Designing a minibinder for a probable inosine/xanthosine triphosphatase

The starting design is a helical, 79-residue minibinder set against a probable inosine/xanthosine triphosphatase from Candidatus Woykebacteria bacterium RBG_13_40_15.

Target: MRVALGSTSPPKIKAVKAAFKKAFSEPVEVVTVKVPSGVSDQPSTDKETYQGAFNRATNARKEAKADFGVGIEGGIHKHDHGVFSNAWIVVLGENEKIGIGTSARFQLPPKVLRLMERGDEMGVVMDKVAGTKNIKLRGGAYSVLSDGKLSRWEAYEQGVLSALMPFLTLEYWD

Starting binder: SEEEEEIERLLEEIAKQIGGDPLLILLLAMAVDKIDDPEALIRILRRMAEKNDPEQFRRALEKFIFSGDSPEQLAEALS

The binder's helix 2 lays L23, L26, A29 and M30 on a largely nonpolar surface, while its D33 forms a salt bridge with target R152. In the following loop, D36 pairs with target K12 and R56, and D37 with target K34. Helix 1 meets target P10, L137 and R138, and helix 4 reaches target Q42, V112, L115 and M116. All structures and binding outcomes here are computed, not measured.

Step 1. Problem: Does the variant with R58E, F64L, I65V and D69G hold the target more tightly? Solution: Seemingly not; its predicted grip loosens. On helix 4, E58 settles against target V124, but L64 loses the contact that phenylalanine makes with target Q42. Binder positions 65 and 69 stay peripheral. Losing the ring may matter, though no swap is tested alone. The starting design remains the running best.

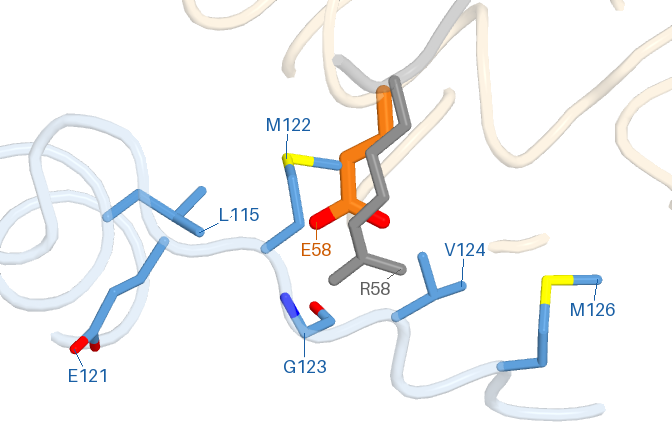
R58E, with the old side chain gray, the new one orange, and target residues including M122, V124 and M126 blue. Throughout, dashed lines are the polar contacts of just the one model drawn; the text follows the consensus of the predictions, so the two can differ.

Step 2. Problem: Do E12M and A29L improve binding? Solution: No, predicted binding becomes far worse, and both are discarded. Binder E12 has no stable target partner, whereas A29 fits against target G140 and V144. Leucine may be too bulky there, but the variant cannot be placed reliably, so its contacts are unknown.

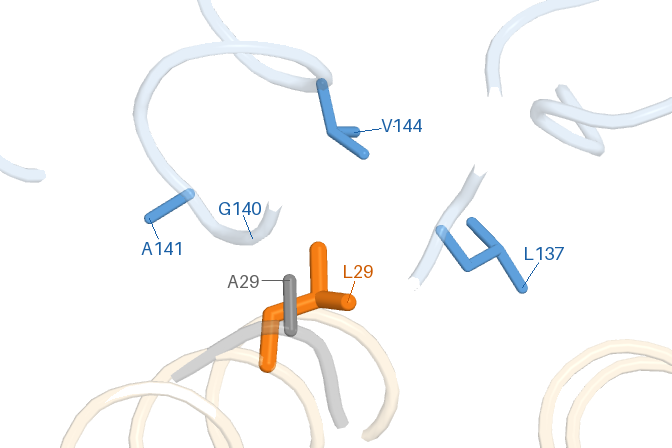
A29L beside target L137, G140, A141 and V144.

Step 3. Problem: Would the variant with E8Q and L23F be preferred over the running best? Solution: No, the running best is predicted to bind better and stays. Q8 trades a salt bridge with target R138 for a hydrogen bond and packing. F23 extends from target L115 to K111 and V112, while binder M30 leaves target I76. Either the lost charge or the larger side chain could be responsible.

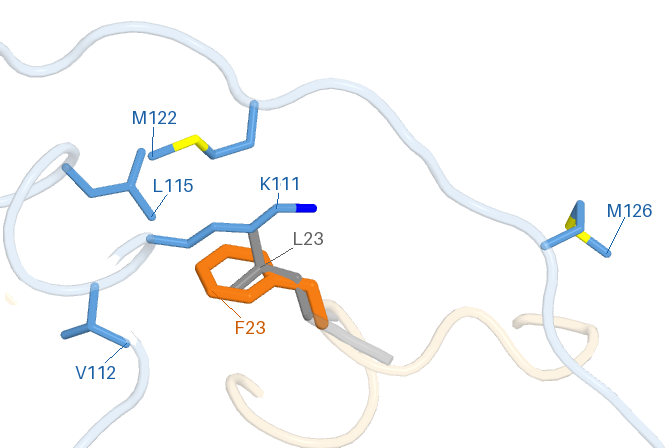
L23F beside target K111, V112 and L115.

Step 4. Problem: Do E4H, I25E, L26I and F64M tighten the binder's hold? Solution: Seemingly not; the modelled grip loosens sharply, and none is kept. Beforehand, E4 touches target P10, L26 target P109 and L145, and F64 target Q42. No dependable arrangement emerges afterwards. One possible cause is I25E, which brings a charge near the nonpolar target residues L137 and V144.

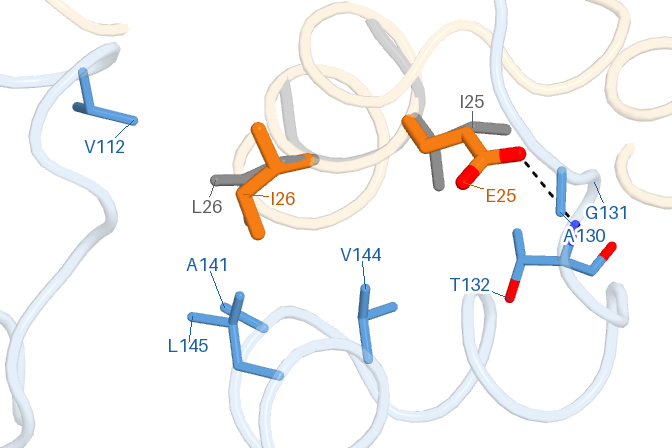
L26I and I25E beside target V112, A141, V144 and L145.

Step 5. Problem: Do L23K, P38H, E62R and D69E improve binding? Solution: No, computed binding is much worse, so the starting design stands. Its L23 and E62 lean on target L115, and its P38 on target T8 and P10. The variant's placement is uncertain. Two new positive charges near a leucine may be unfavorable, as may replacing the rigid proline.

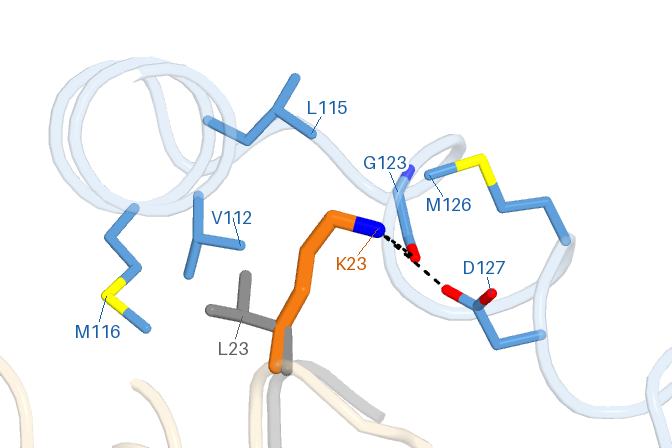
L23K beside target V112, L115, M116 and M126.

Step 6. Problem: Would the R58A variant be preferred for engaging the target? Solution: Yes, it is predicted to bind better and becomes the running best. Arginine only grazes target V124, whereas alanine nestles against target M122. Binder L23 also gains target K111, and binder K34 gains target D41. A small, uncharged side chain plausibly lets helix 4 sit more snugly on this nonpolar patch.

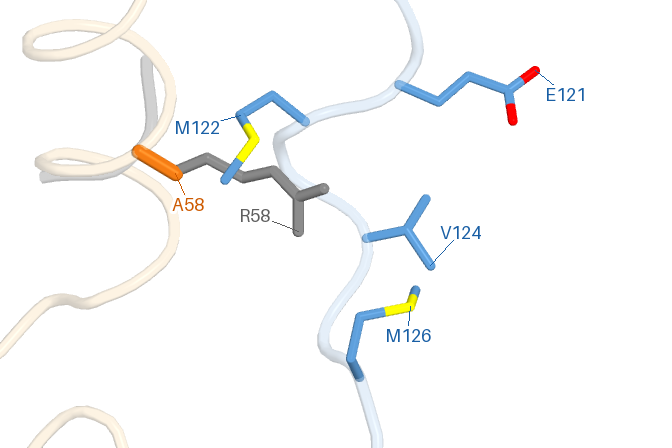
R58A beside target E121, M122, V124 and M126.

Step 7. Problem: Does the A58E variant hold on more tightly? Solution: Seemingly not; its predicted grip weakens, and A58 stays. Glutamate rests on target V124 instead of M122. Alanine now outperforms both a positive and a negative residue, suggesting that long, charged side chains suit this spot poorly.

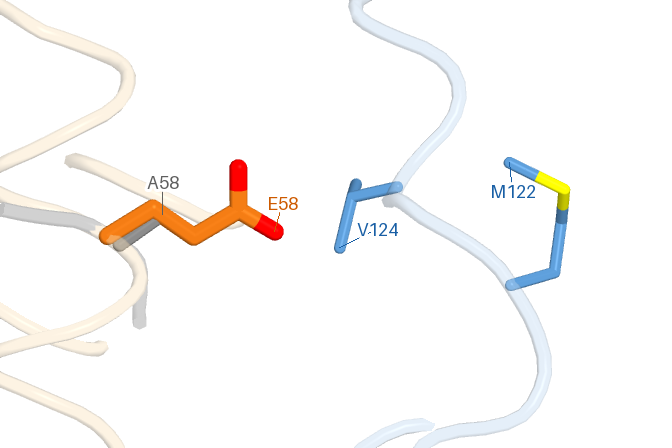
A58E beside target M122 and V124.

Step 8. Problem: Do E8Y and L11Q improve binding? Solution: Yes, predicted binding improves, and both join the running best. On helix 1, Y8 lies against target R138 in place of the salt bridge, while Q11 keeps target L137 but releases R138. Aromatic rings often pair well with arginine, which may help here. However, binder L26 and A29 lose some packing, and neither swap can be credited separately.

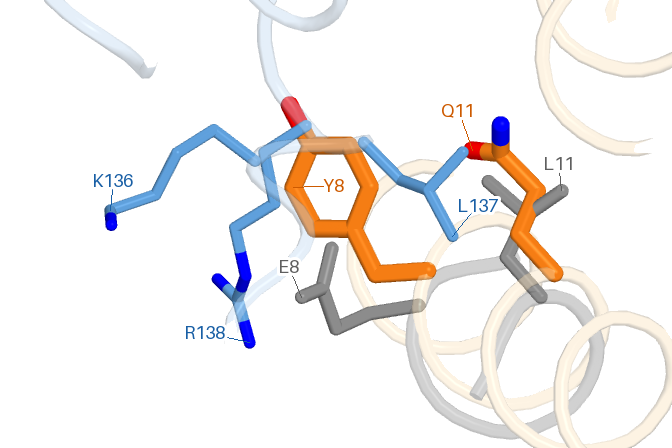
E8Y and L11Q beside target K136, L137 and R138.

Step 9. Problem: Would the F57M variant be preferred over the running best? Solution: No; neither is predicted to bind better, so F57 remains. This helix 4 position has no lasting target contact with either side chain. Nearby, binder P54 gains target M126 and A58 gains target V124, without evident benefit.

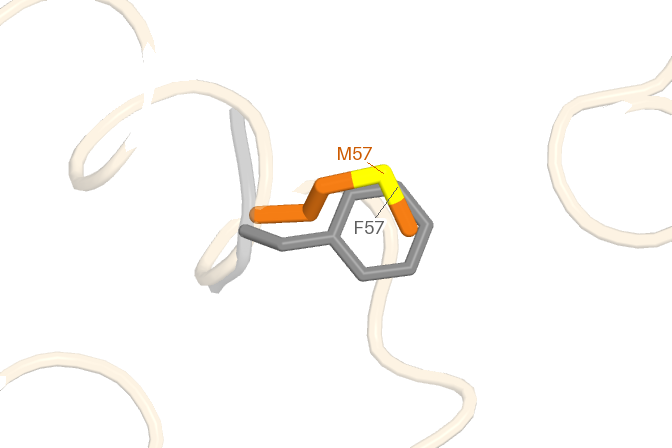
F57M, with no target residue close enough to be drawn.

Step 10. Problem: Does the Q11Y variant hold the target more tightly? Solution: Seemingly not; its computed grip loosens greatly, and Q11 is retained. Both side chains touch target L137, and the variant even adds a hydrogen bond from binder D21 to the backbone of target D127. The contacts do not explain the drop.

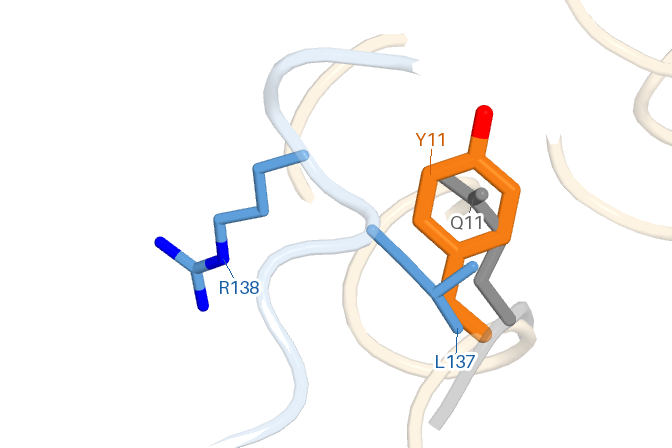
Q11Y beside target L137 and R138.

Step 11. Problem: Do L24I and I65V improve binding? Solution: No, the pair is predicted to be roughly neutral and is left behind. Binder position 24 shifts from target V125 to V124, exchanging one valine for another. Position 65 keeps its hydrogen bond to target Q42, which uses the binder's backbone and so probably tolerates a shorter side chain.

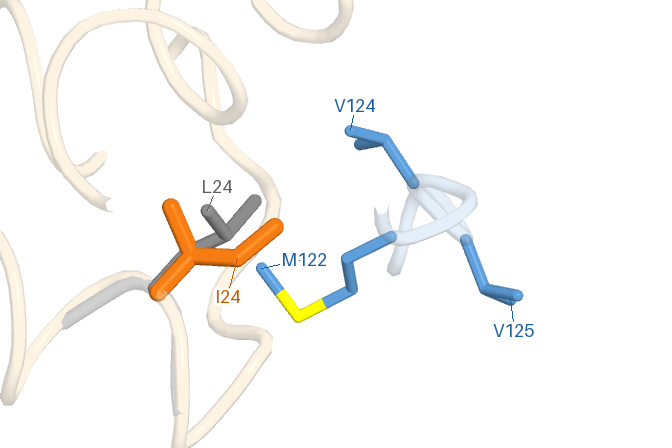
L24I beside target M122, V124 and V125.

Step 12. Problem: Would the variant with E5I, L23M, I25F and D33E be preferred? Solution: No, the running best is expected to bind far better and is kept. E33 still bonds to the backbone of target A141, but loses both the salt bridge and the backbone hydrogen bond to target R152. I5 has no stable partner, M23 spreads onto target K111 and V112, and F25 keeps target I135. Glutamate's extra length may upset the pairing with the arginine, though the other swaps could contribute.

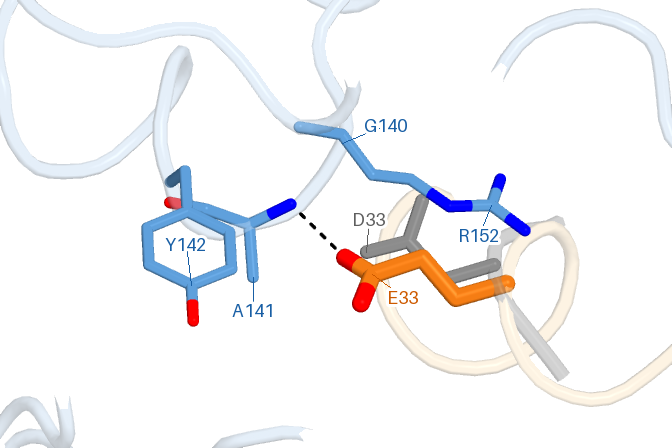
D33E beside target G140, A141, Y142 and R152.

Step 13. Problem: Do G20N, R47K, E62I and L78F give a tighter hold? Solution: Seemingly yes; the modelled grip tightens, and all four enter the running best. I62 sits against target G119, where glutamate only brushes the surface around target D120. Removing a negative charge near that aspartate may help, but this is not tested alone. Binder N20 stays marginal, and K47 and F78 have no persistent target contact. Elsewhere, L26 gains target V144 and A29 regains target G140.

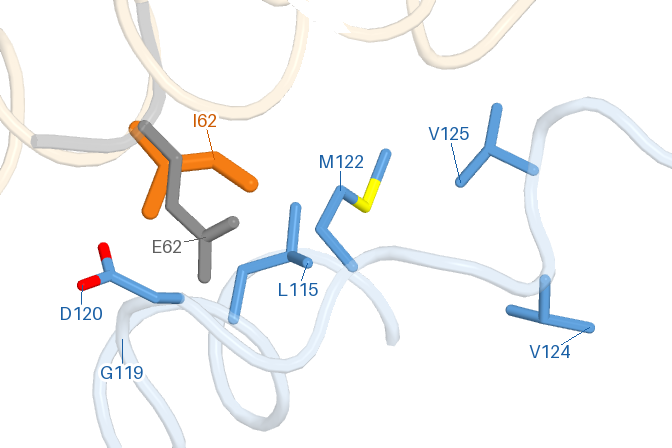
E62I beside target L115, G119, D120 and M122.

Step 14. Problem: Does F66A improve binding? Solution: No, its predicted effect is about neutral, and F66 stays. Alanine keeps target M116 but lets go of V112. Binder M30 picks up that valine and I62 reaches target L115, while some other contacts fade. This rearrangement may offset the missing ring.

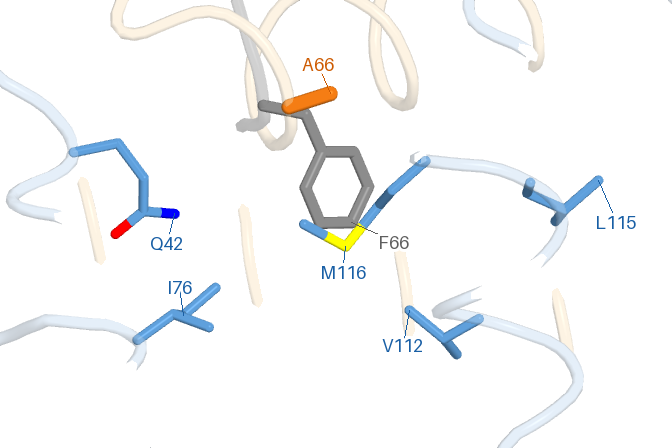
F66A beside target V112, L115 and M116.

Step 15. Problem: Would the variant with A15I and D33V be preferred over the running best? Solution: No, the running best has far better predicted binding, and both swaps are dropped. V33 still touches target R152 but loses the salt bridge and the hydrogen bonds to target R152 and A141. I15 meets target L137, while binder Y8 and E12 part from target R138. The loss of aspartate is a plausible cause, although disruption along helix 1 may also count.

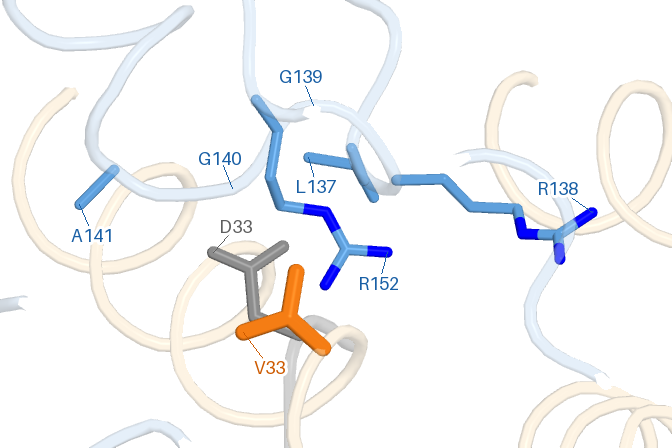
D33V beside target G140, A141 and R152.

The best design overall comes from step 13. It carries E8Y, L11Q, G20N, R47K, R58A, E62I and L78F, and is predicted to bind far better than the start, with a confidently modelled interface.

Final binder: SEEEEEIYRLQEEIAKQIGNDPLLILLLAMAVDKIDDPEALIRILRKMAEKNDPEQFARALIKFIFSGDSPEQLAEAFS

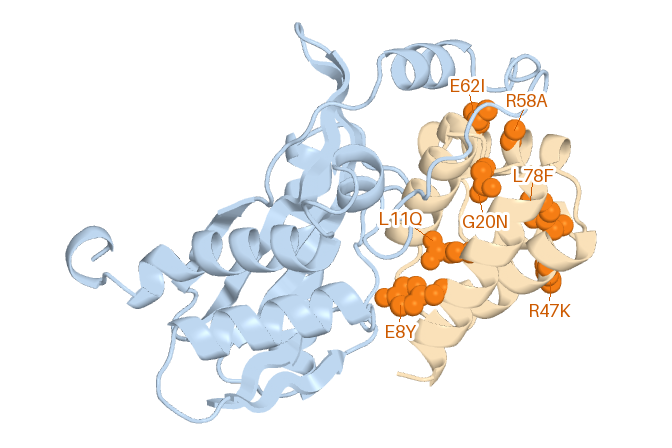
The final complex, with the target pale blue, the binder pale orange, and side chains that differ from the start as orange spheres.

The predictions favor a nonpolar helix 2 followed by acidic anchors. Binder L23 and L27 cover target L115, I25 and L26 meet target V144, and small A29 fits against target G140. D33 engages target R152 and A141, and both variants that replace it fare far worse, each alongside other swaps. Binder D36 and D37 pair with target K12, R56 and K34, though neither is varied.

On the binder's flanks, the predictions favor tyrosine at 8 together with glutamine at 11, glutamate at 12 facing target R138, alanine at 58 against target M122, and possibly a nonpolar residue at 62. They weigh directly against tyrosine at 11 and arginine or glutamate at 58. More tentatively, since the evidence comes from combined swaps, they disfavor charge at 23 or 25, bulk at 29, and giving up aspartate at 33.